A helical minibinder against a SAR116 Sel1 repeat protein

The starting design was a 65-residue minibinder whose first two helices, with the loop joining them, lay across a Sel1 repeat family protein from the SAR116 cluster. All structures and binding outcomes here were computed, and none was measured in an assay.

Target: MYREGKGVSKDYKAAVKRFNLSAAQGNAVAQYHLGVAYSFGLGVVPDYEIALKWYLKSAEHGNAFAQHHLSLLYYFGNGVPEDKKYAYMWAYLASLSGFEMAEQLRQVLTEQMTASQIDEALLLTKECKDRNFNGC

Starting binder: RKKRIQKAFKRVFKKRIEKQAGDYDPDDVILYFEALEFVLLRALRNPDFTEEEIERIFEKALDKL

Computed backbone of the complex, before any changes:
Amino acid sequence: MYREGKGVSKDYKAAVKRFNLSAAQGNAVAQYHLGVAYSFGLGVVPDYEIALKWYLKSAEHGNAFAQHHLSLLYYFGNGVPEDKKYAYMWAYLASLSGFEMAEQLRQVLTEQMTASQIDEALLLTKECKDRNFNGC
Amino acid sequence: RKKRIQKAFKRVFKKRIEKQAGDYDPDDVILYFEALEFVLLRALRNPDFTEEEIERIFEKALDKL
């Protein structure tokens, strides 16, 4: 039983273990937090490809935080090749829930994309919504 | 440049979260991320920020929480 110093980092490992159990049952909030843990190495070895997998599961349930984090992964090219069209799509989807930071990222992307690229991203967005966020 | 800004963001975020005593707090994770992201998005739009200034501004944003 560890109560001093040694228990702080193990509290993150314990949290990840709990999130894994809940995420396996389809809990979108737990899936989102696993994505965060793997993005930043909180209680786990950092791994953007694992983070992407968990964010996708959470985003497919409509979790706006996960949708926004997917936009950041595509914007920076972490775990996937950089792709502003997919970054725009996920930011837009997250912003529909009223998530201000996602709208701010969408505006950053608008400043960096051509009109043709934005039209493509809007088509991707419509297709993703039509699939209820599955397979996006 | 944006990759270096992201690296600074990640370093500050992980450092502050790992210094927290006690359990993983999902509310703090979200709060700290949003505070840092506000600075991140401004830095992406403003080329005048140096990397050292960005990291200090990130830390300052968290100190206000």
């Amino acid at each position: 039983m560890y109560r001093e110093g040694k228990g702080v980092s193990k509290d993150y490992k314990a949290a990840v273990k709990r999130f894994n159990l809940s995420a396996a049952q389809g809990n979108a909030v737990a899936q989102y937090h696993l994505g965060v843990a793997y993005s930043f190495g909180l209680g786990v070895v950092p791994d953007y490809e694992i983070a992407l997998k968990w964010y996708l599961k959470s985003a497919e349930h409509g979790n706006a935080f996960a949708q926004h984090h997917l936009s950041l992964l595509y914007y920076f090219g972490n775990g996937v090749p950089e792709d502003k069209k997919y970054a725009y799509m996920w930011a837009y989807l997250a912003s529909l829930s009223g998530f201000e930071m996602a709208e701010q990222l969408r505006q950053v992307l608008t400043e960096q994309m051509t009109a043709s690229q934005i039209d493509e991203a809007l088509l991707l967005t419509k297709e993703c919504k039509d699939r209820n966020f599955n397979g996006c | 440049r944006k990759k270096r800004i992201q690296k600074a963001f990640k370093r500050v975020f992980k450092k502050r979260i790992e210094k927290q005593a006690g359990d993983y707090d999902p509310d703090d994770v979200i709060l700290y991320f949003e505070a840092l992201e506000f600075v991140l998005l401004r830095a992406l739009r403003n080329p005048d920020f140096t990397e050292e200034e960005i990291e200090r501004i990130f830390e300052k944003a968290l100190d206000k929480l």

The binder's first helix ran from target Tyr75 and Phe76, past Phe40, to Tyr12. Its loop set Tyr24 against target Tyr12, Ala15, Phe19 and His33. The second helix returned over target Phe65, His68 and Leu72, reaching Val108 and Glu111. Below, changes are always in the binder, and the residues they touch are the target's.

1. A21P+F38K. Ala21 in the loop had no steady contact, and Phe38 in the second helix only grazed Met101. Predicted binding improved over the start. Lys38 rested against Met101, Pro21 brushed target Lys10, and binder Gln20 gained a backbone hydrogen bond to that lysine. Proline may have stiffened the loop, though neither change was tested alone. This mutant became the current lead.

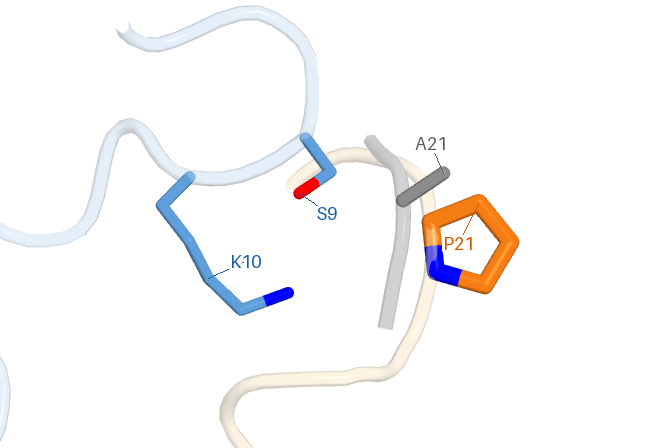
A21P near target Ser9 and Lys10, with the old side chain gray, the new one orange and target residues blue. Only one of the repeated predictions is pictured each time, with dashes for its possible hydrogen bonds; a bond that most other predictions lack is treated as absent in the text.

2. K2L+Y24H+V29A+L41E. Lys2 had engaged Tyr75, Phe76 and Glu82, and Tyr24 had hydrogen-bonded to His33 from its niche. Val29 had skimmed His33 and Val36, while Leu41 lay on Met101, Gln104 and Leu105. With these changes, predicted binding fell far below the current lead. No reliable pose emerged, perhaps because several anchors were disturbed at once and a carboxylate faced a largely nonpolar patch.

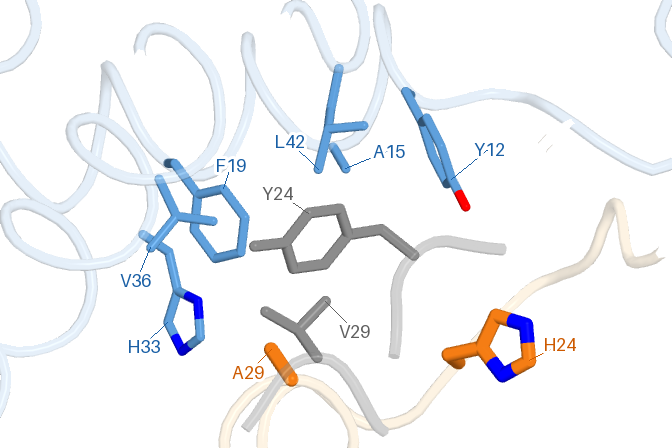
Y24H and V29A, laid onto the earlier pose, with target Tyr12, Phe19, His33 and Val36.

3. G22V+D23A+E37M+R45F. Gly22 had grazed target Lys10, and Asp23 had paired with Arg18. Glu37 had hydrogen-bonded to His68 beside Met101, and Arg45 had covered Val108 and paired with Glu111. The mutant appeared to compromise predicted binding severely. It could not be placed with confidence. Stripping polar partners from the interface could explain that, as could forcing valine into a glycine turn.

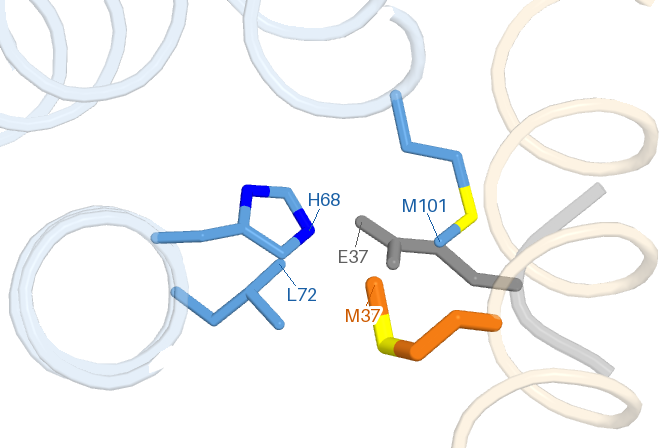
E37M with target His68, Leu72 and Met101.

4. Y24F+I30V. Tyr24 and Ile30 had both touched His33, and Ile30 also Phe65. Once these changes were made, the modelled interaction was undermined. Phe24 kept Tyr12, Ala15 and Phe19, and Val30 kept Phe65, but both let go of His33. The loop also lost its bonds to target Lys10 and Arg18. Removing a hydroxyl and a methyl probably loosened the grip around the histidine.

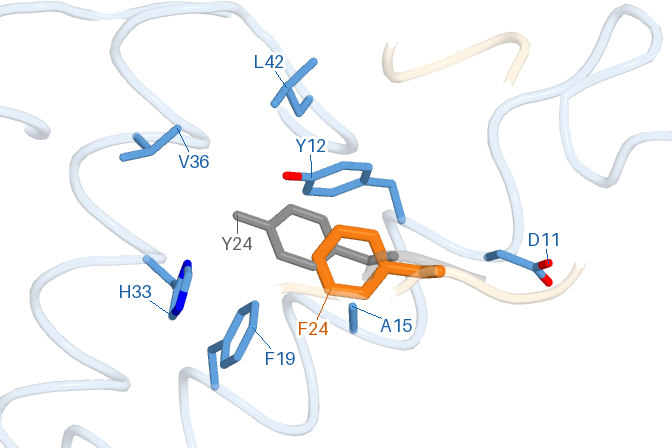
Y24F among target Tyr12, Ala15, Phe19 and His33.

5. Q20L+D23A. Gln20 had made the backbone bond to target Lys10, and Asp23 the salt bridge to Arg18. The changes left the predicted complex about as stable as the current lead, which was retained. Leu20 had no steady contact and Ala23 merely brushed Asp11, suggesting that both lost interactions were dispensable.

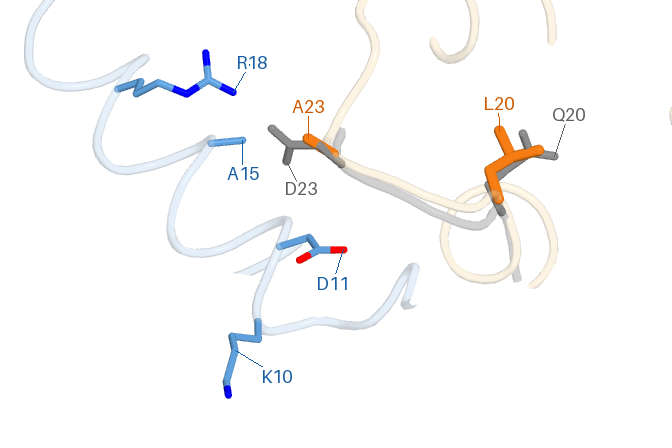
D23A and Q20L near target Lys10, Asp11 and Arg18.

6. G22H+F33S. Gly22 had been at the fringe, near target Lys10, whereas Phe33 sat against Phe40, His69 and Leu72. Owing to this pair, the predicted complex weakened drastically. No convincing pose remained. Serine would leave a hollow where the ring had been, although losing the loop glycine may also have mattered.

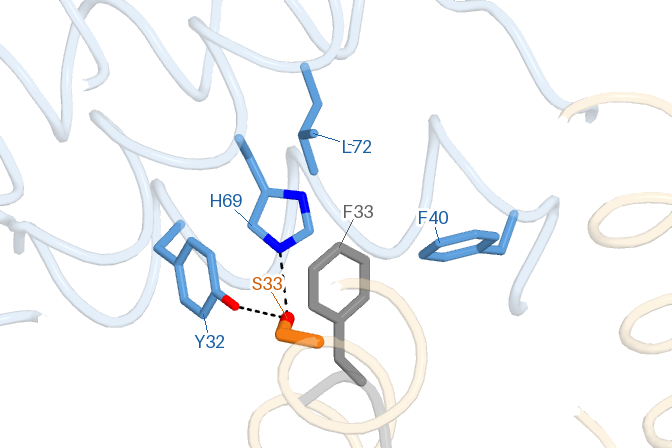
F33S with target Tyr32, Phe40, His69 and Leu72.

7. K3R+I17V+Q20L+P26E. Lys3 had just reached Phe76, and Ile17 had touched Tyr12 and Leu42. Gln20 had bonded to target Lys10, and Pro26 had leaned on His33. Predicted binding improved over the current lead. Arg3 formed a salt bridge with Glu82, and Glu26 spanned Phe19 and His33. Val17 kept Tyr12 but released Leu42, Leu20 kept the backbone bond, and binder Ile30 gained Tyr32. The longer reach at positions 3 and 26 may have helped, but no change was isolated. All four were carried forward as the current lead.

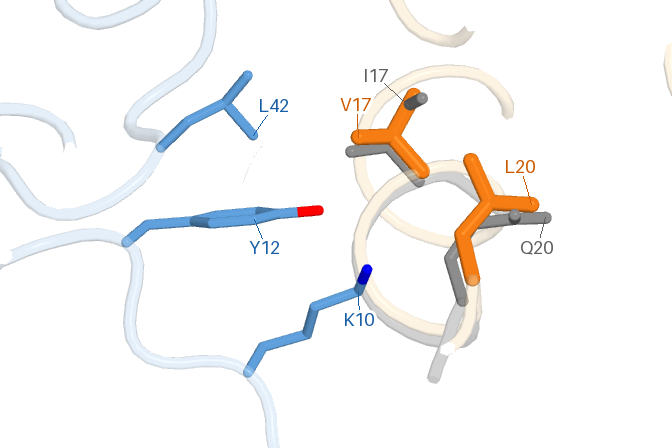
I17V and Q20L with target Lys10, Tyr12 and Leu42.

8. Q6S+E37R. Gln6 had lain on Phe76 and hydrogen-bonded to Asn78, while Glu37 held His68 and Met101. When these changes were applied, predicted binding dropped steeply. There was no dependable pose to inspect. A long cation seems a poor substitute for a carboxylate beside a histidine, though this mutant alone could not assign blame.

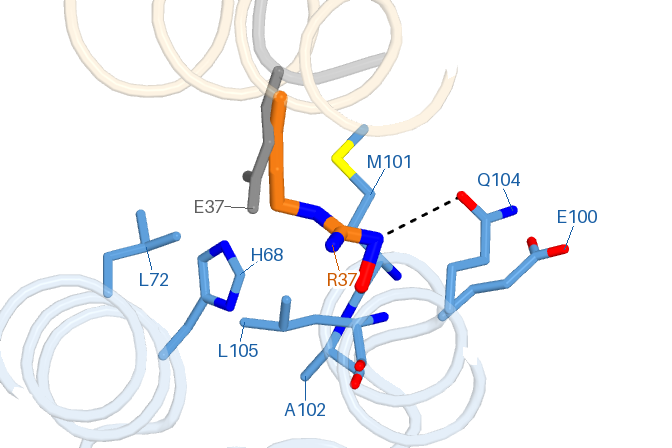
E37R with target His68, Leu72, Met101 and Leu105.

9. F13L+K14N+G22D+D23S. Phe13 had rested on Phe40. Lys14 had hydrogen-bonded to the Gly41 backbone, Gly22 through its backbone to target Lys10, and Asp23 had paired with Arg18. The set appeared to damage computed binding badly. The binder shifted: Leu13 still met Phe40, but Asn14 lost contact and the new loop residues only skimmed the surface around Asp11. Binder Lys10 lost Phe40 and its hydrogen bond to Tyr48. A reshaped loop may have pulled the first helix out of place.

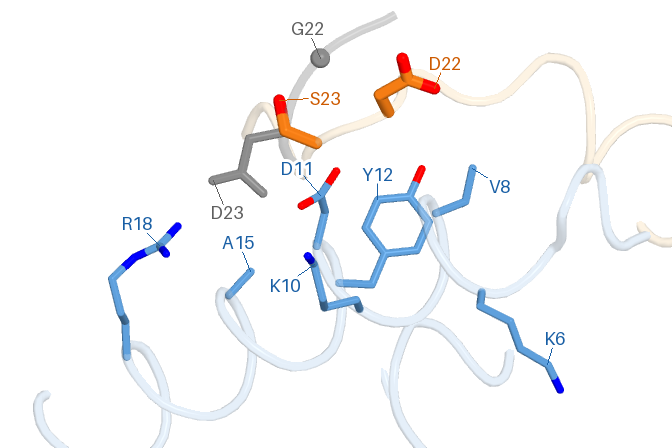
D23S and G22D near target Lys10, Asp11, Tyr12 and Arg18.

10. K10R+L20Q+Y24D+D27A. Binder Lys10 had touched Phe40 and Tyr48, Leu20 had bonded to target Lys10, Tyr24 had filled its niche, and Asp27 had no steady partner. With these in place, the predicted interaction was weakened. Arg10 kept Phe40 and the hydrogen bond to Tyr48, adding one to the Ser39 backbone. Gln20, Asp24 and Ala27 held nothing steadily. Emptying the aromatic niche was the likeliest cost.

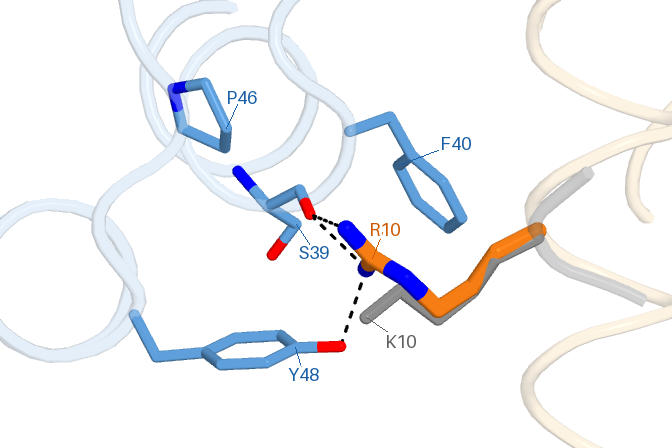
K10R with target Ser39, Phe40 and Tyr48.

11. Q6D+V29A. Gln6 had engaged Phe76 and Asn78, and Val29 had lightly touched His33 and Val36. These changes destabilized the modelled complex. Asp6 kept both partners and Ala29 lost contact, while bonds elsewhere to target Glu82, Tyr48 and Lys10 disappeared. The local contacts did not readily explain the decline.

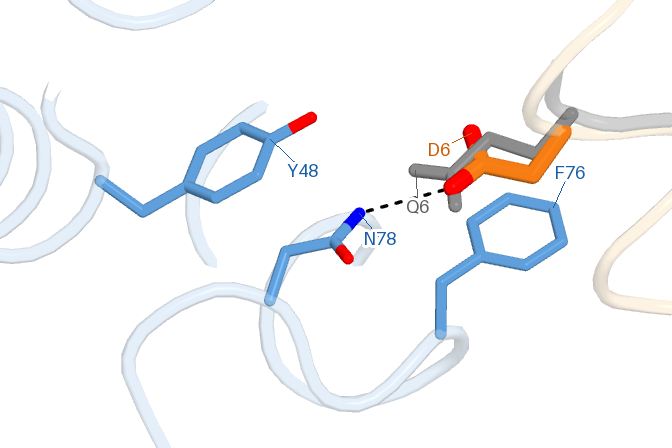
Q6D with target Tyr48, Phe76 and Asn78.

12. E37Q+K38E. Glu37 had hydrogen-bonded to His68, and both residues had lain against Met101. As a result of this pair, the predicted complex weakened greatly. Gln37 preserved the glutamate's contacts, but Glu38 left Met101, and binder Arg3 lost Glu82. Charge may have mattered more than the contacts showed, since one position was neutralized and its neighbour reversed.

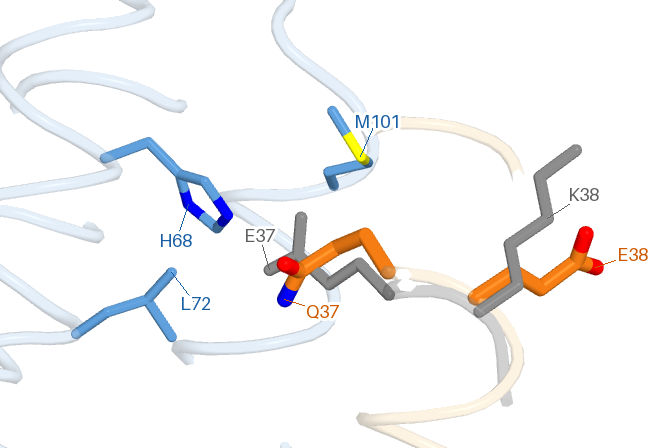
E37Q and K38E with target His68, Leu72 and Met101.

13. R3L+F13K+E26Q+L44I. Arg3 had paired with Glu82, Phe13 had covered Phe40, Glu26 had spanned Phe19 and His33, and Leu44 had met Tyr75. Predicted binding deteriorated sharply against the current lead. In a shifted pose, Leu3 lost contact, Gln26 kept its partners, and Ile44 added Phe76 and Val108. Lys13 reached Ser39, Phe40 and Tyr48, while binder Lys10 lost the latter two. The new lysine seemed to have displaced the old one.

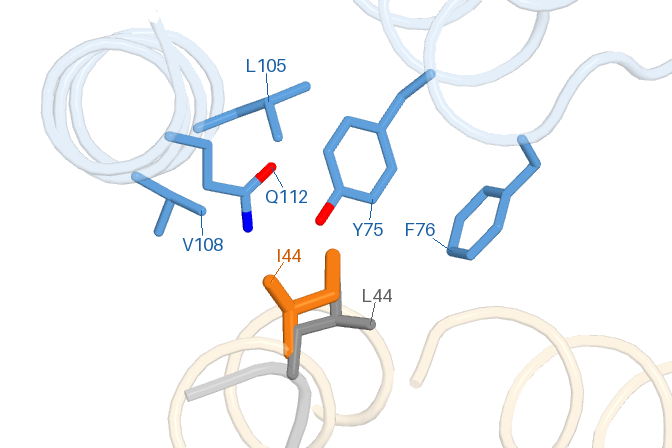
L44I with target Tyr75, Phe76 and Val108.

14. E18L+P21W+E37Y+K38I. Glu18 had lain on Tyr12 and Leu42, and Pro21 had made a backbone bond to target Lys10. Glu37 had held His68 and, with Lys38, Met101. With these changes, predicted binding went far down. Trp21 spread from Tyr12 to His33 and Leu42, Tyr37 added Leu72 and Leu105, and Leu18 and Ile38 stayed in contact. The binder moved, however, and its first helix lost interactions with Glu82, Tyr48 and Gly41. The large rings probably found room at the expense of the overall fit.

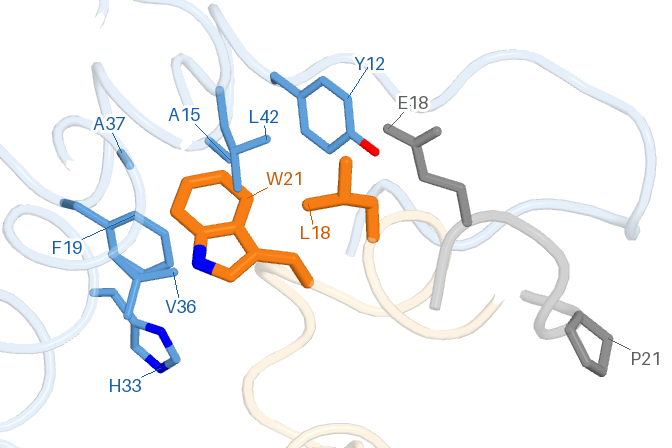
P21W and E18L, with the old binder laid onto the new pose, among target Tyr12, Phe19, His33 and Leu42.

15. E18D+L44E. Glu18 had rested on Tyr12 and Leu42, and Leu44 on Tyr75. The pair appeared to compromise predicted binding heavily. No trustworthy pose was found. Glu44 would bring charge to an aromatic patch, and the shorter Asp18 might reach its partners less well.

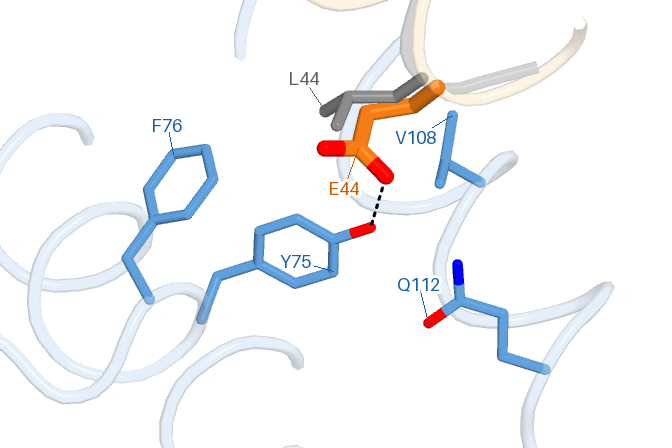
L44E with target Tyr75, Phe76 and Val108.

16. Q6S+E26P. Gln6 had contacted Phe76 and Asn78, and Glu26 had contacted Phe19 and His33. After these changes, the predicted interaction was roughly preserved, and the current lead stood. Ser6 kept only Phe76, Pro26 kept only His33, and the salt bridge from binder Arg3 lapsed, so none of the lost contacts seemed essential. That tolerance of Q6S pointed to E37R as the main problem in mutant 8.

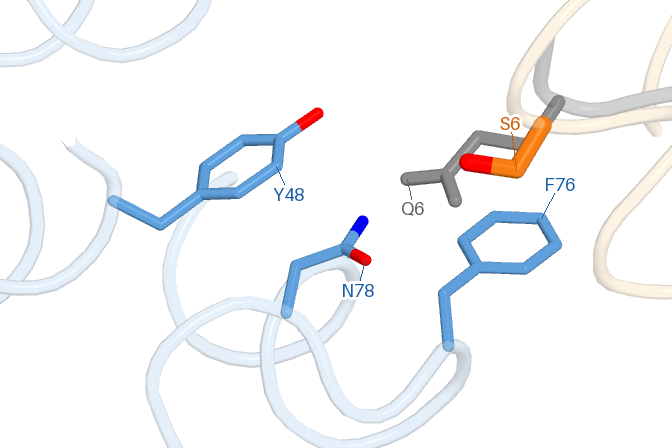
Q6S with target Tyr48, Phe76 and Asn78.

The best design was mutant 7, carrying K3R+I17V+Q20L+A21P+P26E+F38K relative to the start. Its predicted binding was far better than the starting design's, and its interface was modelled with confidence.

Final binder: RKRRIQKAFKRVFKKRVEKLPGDYDEDDVILYFEALEKVLLRALRNPDFTEEEIERIFEKALDKL

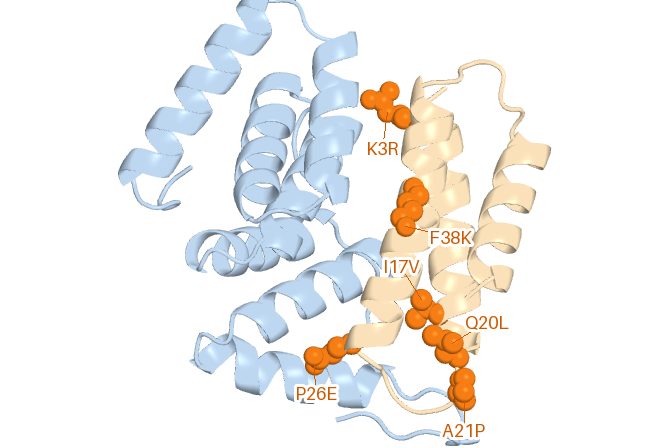
The final complex, with the target pale blue, the binder pale orange and side chains that differ from the start as orange spheres.

Although changes were never tested singly, the predictions favored a consistent set of anchors. These were a tyrosine at binder position 24, with its hydroxyl toward target His33, and phenylalanines at 13 and 33 against target Phe40. Binder Lys10 belonged beside target Tyr48, and leucines at 41 and 44 suited the nonpolar surfaces at target Leu105 and Tyr75. The predictions also favored glutamate at 37 facing target His68, lysine at 38 on target Met101, and a loop with Pro21 and Gly22. Binder positions 20, 23 and 26 were more forgiving, and position 6 accepted serine. The things to avoid were acids at 38, 41 or 44, arginine at 37, small replacements for the aromatic anchors, and bulky rings that added local contact while shifting the whole binder.